# Editing a minibinder against a Buchnera PDZ domain

The target was the PDZ domain of a probable Do-like serine protease from Buchnera aphidicola subsp. Acyrthosiphon pisum. Its site comprised a groove between a strand and a helix, the neighboring β-sheet surface, and a short helix with exposed nonpolar side chains. All structures and effects on binding described here came from computational prediction, and none was measured.

Target sequence: QMVQFGQVRRGELGIMGMELNSDLAQIMKINSQKGAFVSRVLPNSSAFEAGIKAGDIIISLNRKPISSFSSLRAEIGSLPVATKMELGVFRE

Starting design: SSKEDIYFLMFKMREAGKDLLKKHGKKYLIDKLEREYDDIEKELKNISEEEEALNKVEGKTIYVFKEVLKAVGKDDLGDNVPDMFQGI

In the starting design, the C-terminal strand of the 88-residue binder lay in the groove, pairing with target G14, I15 and G17. Its first helix ran from target R40 and A54 to I27 and M28, and its third helix reached target R40, L24 and I27. Each variant was made from the best design so far, called the working design, and compared with it. All edits refer to binder positions.

## The C-terminal strand and the third helix

The sequence containing A16->V/Q86->E/I88->Q was predicted to bind the target far more loosely. Binder I88 had paired with the target backbone and nestled among I15, F69, L72 and R73, whereas Q88 found no stable partner. The pose shifted: binder E86 paired with target G11 instead of G17, and V16 touched target M28 as well as I27. A polar glutamine plausibly suited the greasy pocket poorly, although the edits were not separated.

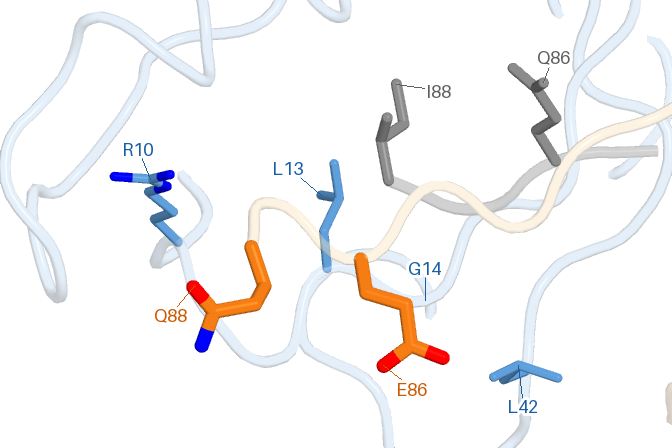
Q86->E/I88->Q near target R10, L13, G14 and L42, with the old binder overlaid on the new pose; old side chains are gray, new ones orange and target residues blue. Here and below, any dashes link polar atoms that lie close in one sampled model; the description keeps to bonds found in a majority of the models.

Per the model, E58->R/L69->F/K74->F probably lowered affinity sharply, and the binder could no longer be placed reliably. Binder E58 had formed a salt bridge with target R40, so an arginine there would have traded attraction for repulsion. The other edits put aromatic rings near target I27, and their share was unknown.

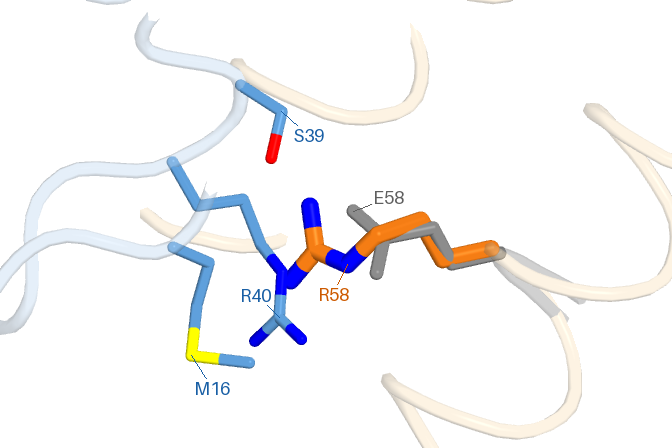
E58->R, superimposed on the earlier pose, with target M16, S39 and R40.

## The first helix and the target's β-sheet

With K12->M, the binder outperformed the working design in the prediction. The lysine had hydrogen-bonded to the backbone of target M28, while the methionine settled against target I30 and F37. A flexible, uncharged side chain apparently gained more from this nonpolar patch than the hydrogen bond had offered. Binder I88 also picked up target L13. This variant became the working design.

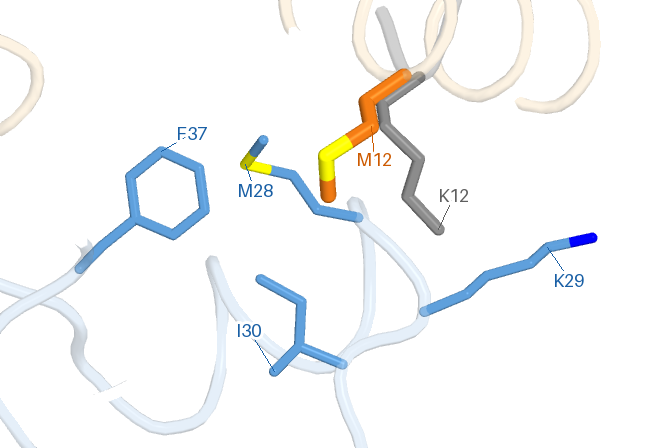
K12->M beside target M28, K29, I30 and F37.

The sequence containing D5->E/L9->N/P82->Y was expected to bind much more loosely, and its position on the target was uncertain. Binder D5 had touched target R40 and A54 and hydrogen-bonded to the V41 backbone, L9 had rested on target F37, and P82 on target M18. A longer acid, a polar amide facing an aromatic ring, or a bulky replacement for proline could each have disturbed the fit.

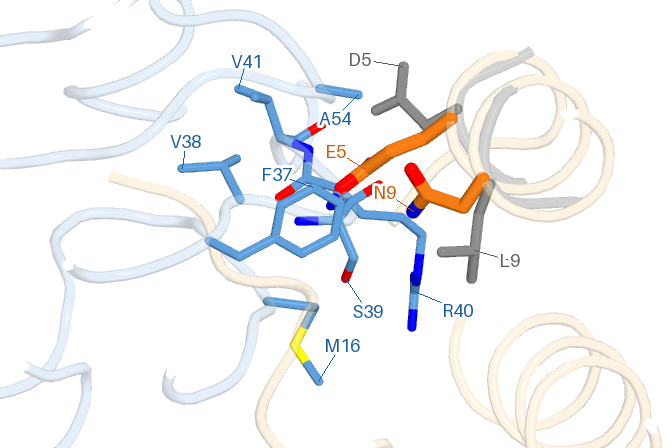
D5->E/L9->N, overlaid on the earlier pose, with target M16, F37, V38, S39, R40, V41 and A54.

According to the model, D5->N/I6->W/Q86->L probably reduced affinity greatly. Yet the new residues kept their predecessors' partners: target R40, A54 and V41 for N5, R40 for W6, and G17 and F69 for L86. Elsewhere, binder L9, E58 and F65 lost contact with target F37, S39 and I27, respectively. Removing a negative charge beside target R40 may have mattered, but the contacts gave no clear explanation.

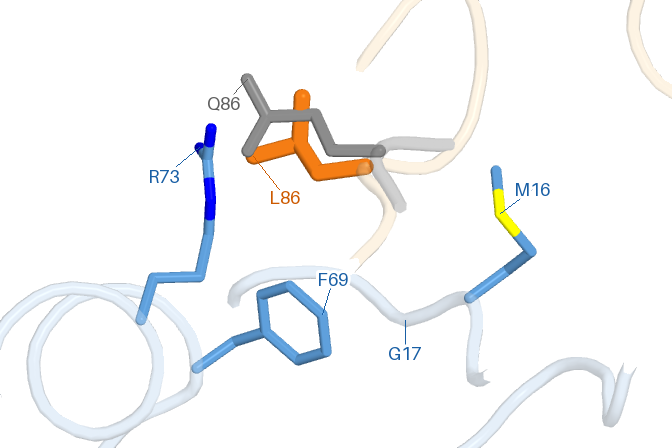
Q86->L with target M16, G17, F69 and R73.

Carrying D5->S/K74->M/V81->L, the binder was predicted to underperform the working design. Binder S5 still touched target R40 but lost A54 and the hydrogen bond to V41, whose backbone bonded to binder S2 instead. Binder M74 and L81 stayed on target I27 and L24. Serine may have been too short to do the aspartate's job, though the other edits could have contributed.

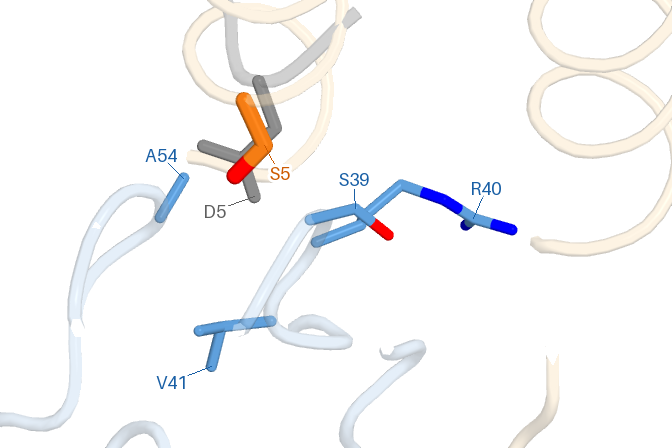
D5->S near target S39, R40, V41 and A54.

The sequence containing F8->W/L9->Y/L77->A bound more loosely in the model. Binder W8 added target F37 to the A54 and G55 contacts of the phenylalanine, while Y9 left F37 for S39. Binder A77 only grazed target D23 and I27, where leucine had covered both along with L24. The larger rings may have displaced the first helix, since binder A16 also lost target I27.

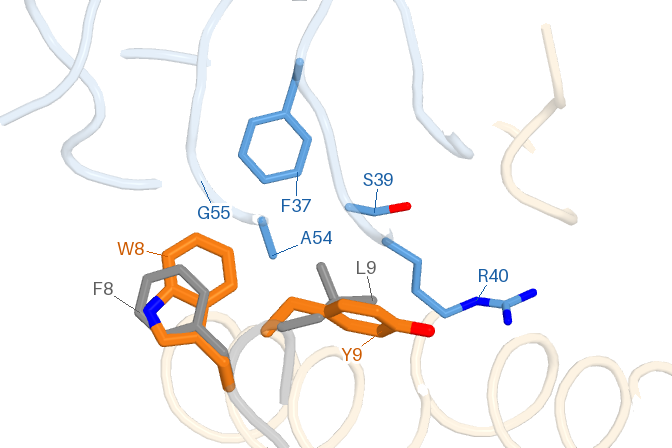
F8->W/L9->Y with target F37, S39, R40, A54 and G55.

Per the model, F8->L/K74->Y/M84->R probably boosted affinity. Binder L8 kept target A54 but gave up G55, Y74 lay against target I27 as the lysine had, and position 84 had no lasting contact before or after. Binder L77 lost target L24 and I27, and Q86 lost target F69, so the contacts did not account for the gain. Tyrosine might have covered the nonpolar I27 better, but no edit could be credited alone. All three entered the working design.

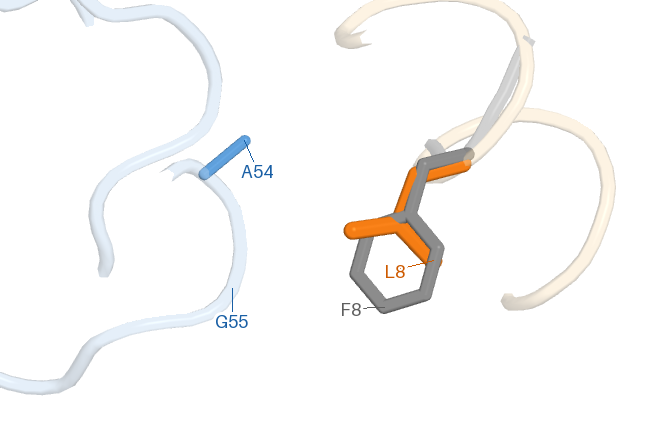
F8->L next to target A54 and G55.

Assessed with L8->Q/L9->V/L54->D, the binder fell far below the working design in predicted binding. None of the new residues held on to the target, where the leucines had met A54, F37 and, faintly, R40. Binder M12 and A16 also lost target M28 and I27. Polar or shorter side chains at positions 8 and 9 likely left the first helix poorly seated.

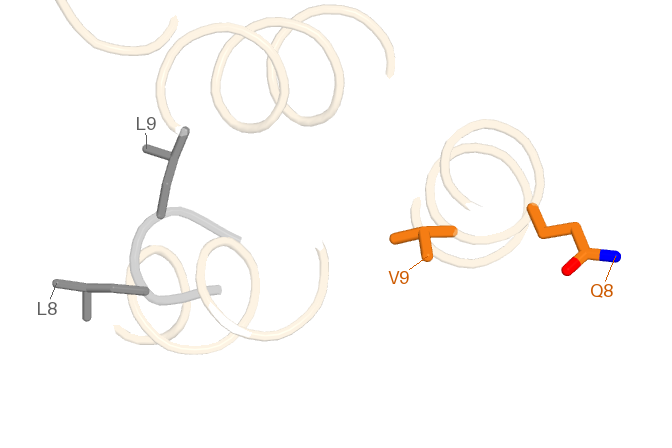
L8->Q/L9->V, with the old binder overlaid on the new pose and no target residue near enough to draw.

## The surroundings of target R40 and the groove

The sequence containing E51->P/E58->A/I88->K was predicted to bind far more loosely, with no dependable placement. Binder E58 had bonded to target S39 and R40, which alanine's side chain could not do. Binder I88 had filled the pocket lined by target L13, I15, F69, L72 and I76, an unlikely home for a lysine, especially beside target R73. Position 51 had no steady contact, but proline could have strained its helix.

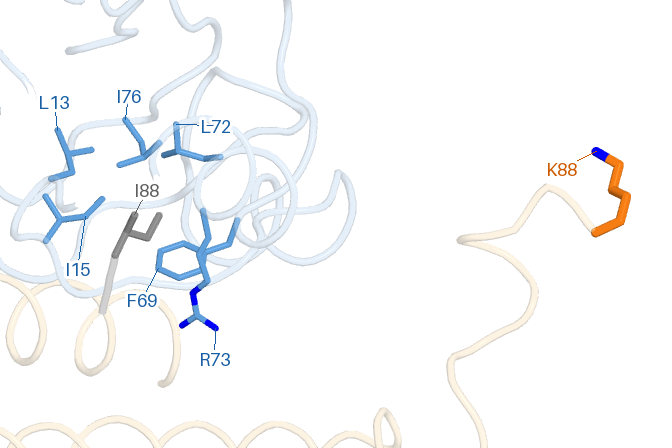
I88->K, placed on the earlier pose, among target L13, I15, F69, L72, R73 and I76.

By the model's estimate, E51->R probably lowered affinity steeply. The glutamate had made no persistent contact, and the arginine merely brushed target L42. Binder F85 gained target M16, and I88 lost target I76. These small changes did not explain so large a drop, although reversing a charge in the vicinity of target R40 may have been unfavorable.

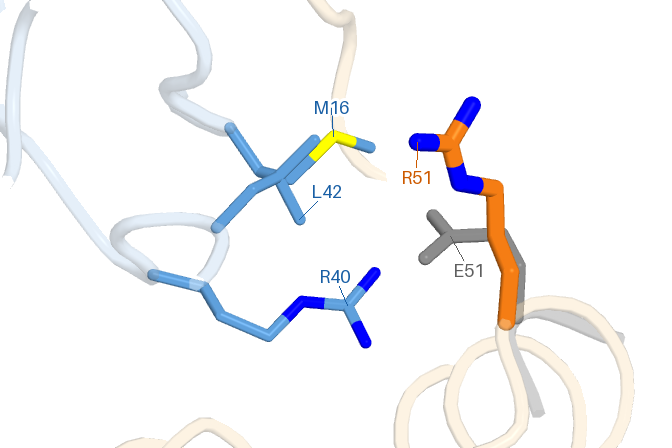
E51->R with target M16, R40 and L42.

With N55->G, the binder underperformed the working design in the calculation. The asparagine's hydrogen bond to target R40 disappeared, and in the groove binder Q86 lost its bond to target R73 and I88 its contact with target I76. Glycine likely cost both a polar partner for the arginine and some helix stability.

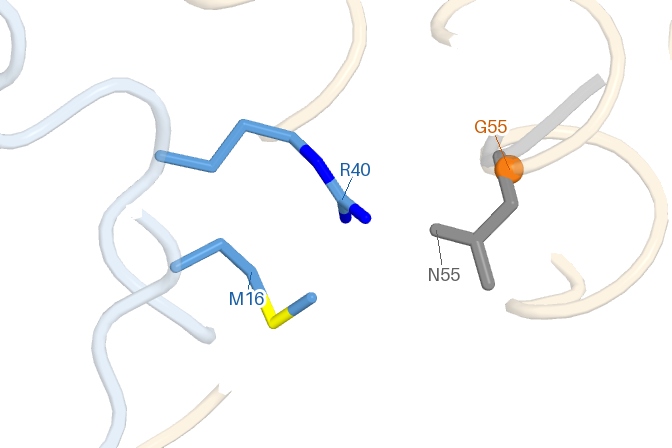
N55->G near target M16 and R40.

The sequence containing M12->K/L54->K/V81->L was expected to bind much more loosely. Binder M12 had by then lain against target M28, I30 and F37, but the restored lysine scarcely reached M28. Binder K54 brought a positive charge close to target R40, and L81 sat on target M18 rather than L24. The result fitted the earlier preference for methionine at position 12, with repulsion as a possible added cost.

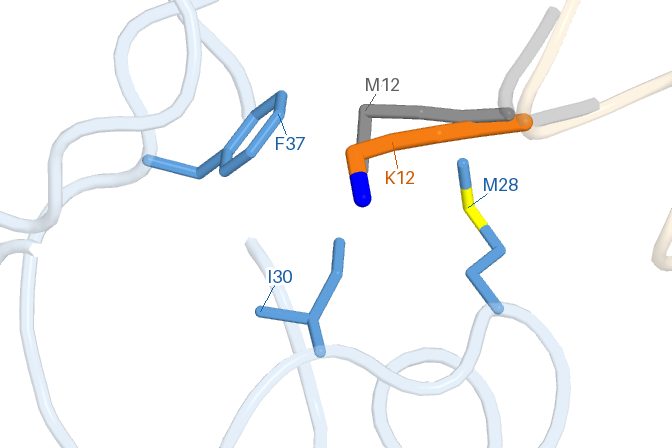
M12->K beside target M28, I30 and F37.

Per the model, G87->V probably lowered affinity. Valine gained contact with target M16 but lost the backbone hydrogen bond that glycine had made to target R73. Neighboring binder I88 lost its pairing with target L13 and its contact with I76. The branched side chain seemed to nudge the end of the strand out of position.

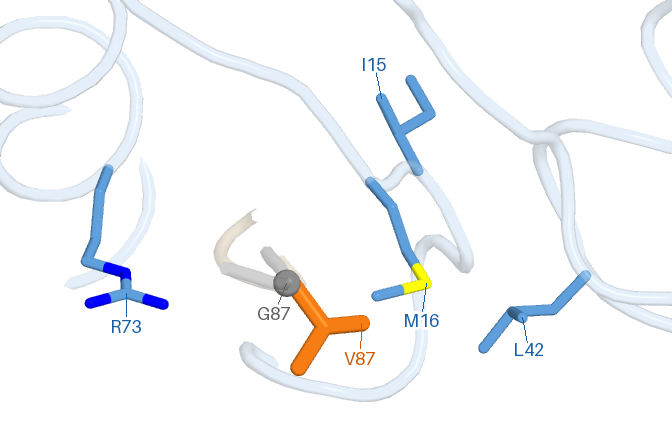
G87->V with target I15, M16, L42 and R73.

Given L9->T/A16->V/I88->T, the binder was computed to underperform the working design badly, and no trustworthy pose emerged. Threonine replaced both the leucine on target F37 and the isoleucine in the groove's pocket, offering less nonpolar surface at each. Valine, a poorer helix former, replaced the alanine on target I27. Any of these might have contributed.

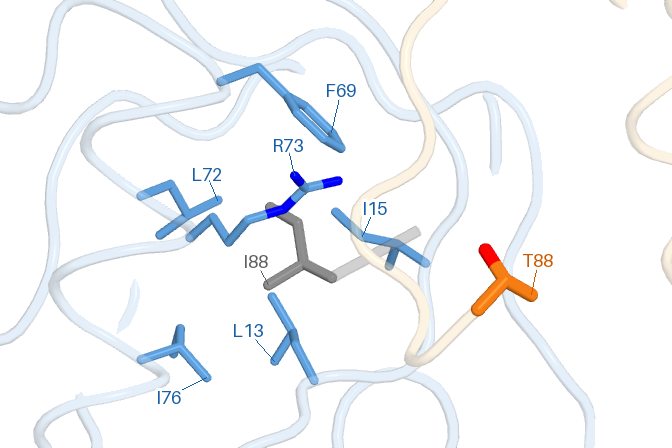
I88->T, superimposed on the earlier pose, with target L13, I15, F69, L72, R73 and I76.

The sequence containing N55->Y was predicted to bind far more loosely, and the model could not settle on a placement. Binder N55 had hydrogen-bonded to target R40, and a large ring may not have fitted there. Together with the glycine result, this suggested a need for a compact polar side chain.

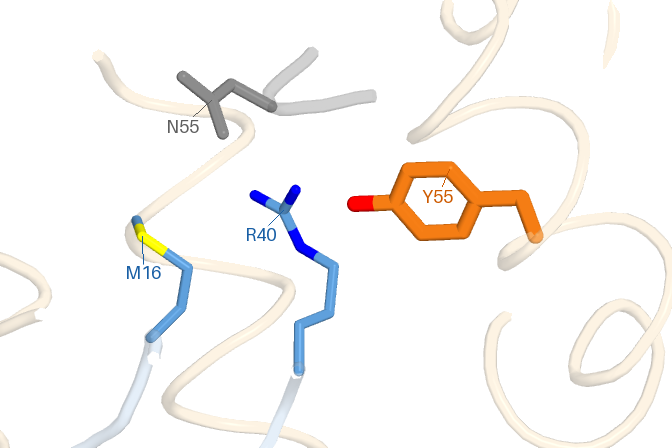
N55->Y, overlaid on the earlier pose, near target M16 and R40.

According to the model, E4->D/F85->M/G87->S probably boosted affinity. Binder M85 kept the phenylalanine's contacts with target G17, M18 and S39 and added M16. Binder S87 also touched target M16 and, unlike valine, preserved the backbone bond to R73. Binder Q86 exchanged its bond to target R73 for contact with F69, while position 4 remained without a steady partner. Closer packing around target M16 was a plausible cause, and the edits were carried forward together.

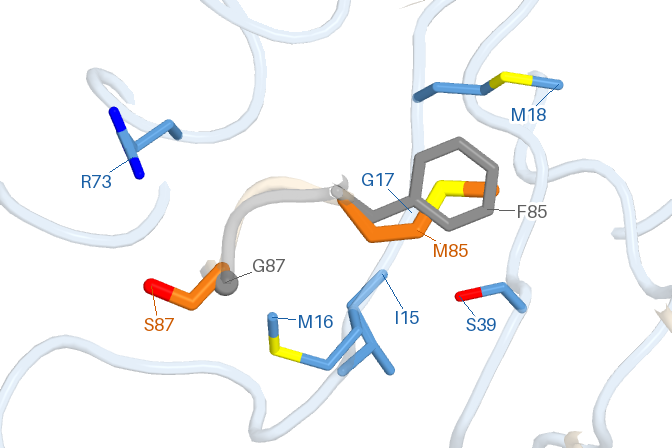
F85->M/G87->S with target I15, M16, G17, M18, S39 and R73.

## The target's short helix

With F65->L, the binder performed like the working design in the prediction. The phenylalanine had rested on target L24 and I27, and leucine maintained neither contact. Binder L77 regained target I27, perhaps compensating. The working design retained F65.

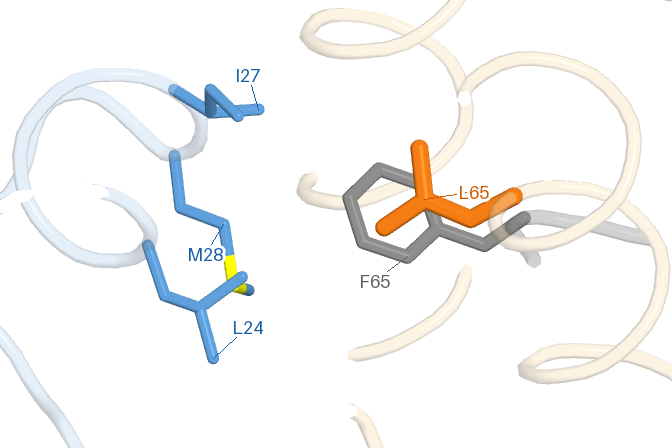
F65->L near target L24, I27 and M28.

## The interface as a whole

The best design combined E4->D/F8->L/K12->M/K74->Y/M84->R/F85->M/G87->S. It was predicted to bind far better than the starting design, with a confidently modelled interface.

Final design: SSKDDIYLLMFMMREAGKDLLKKHGKKYLIDKLEREYDDIEKELKNISEEEEALNKVEGKTIYVFKEVLKAVGYDDLGDNVPDRMQSI

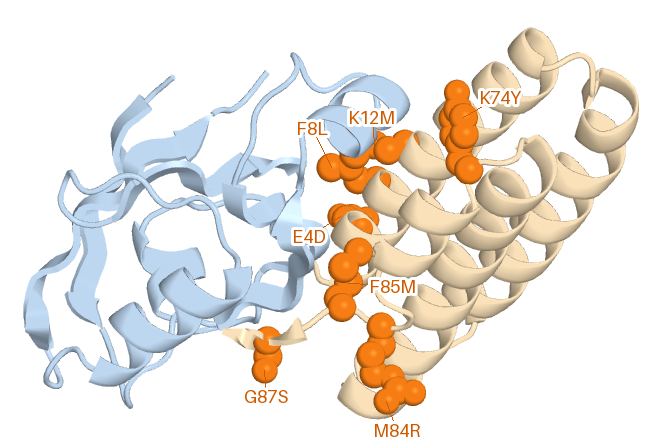
The final complex, with the target in pale blue, the binder in pale orange and side chains that differ from the start as orange spheres.

In the groove, the predictions favored a binder strand paired with the target backbone and ending in the nonpolar I88. Every variant with a polar or charged residue there fared far worse, though each carried other edits. Binder M85 and a small S87 suited the surface around target M16, whereas valine at position 87 did not.

Along the first helix, they favored nonpolar side chains of moderate size: L8 on target A54, L9 on target F37 and, most clearly, M12 on target M28, I30 and F37. Binder Y74 was retained against target I27, while the ring of binder F65 appeared dispensable.

Around target R40, the predictions favored acidic and compact polar partners, namely binder D5, N55 and E58, with E51 nearby. They argued against adding positive charge to this face of the third helix, placing glycine or a bulky ring at position 55, or putting polar groups against the target's nonpolar patches.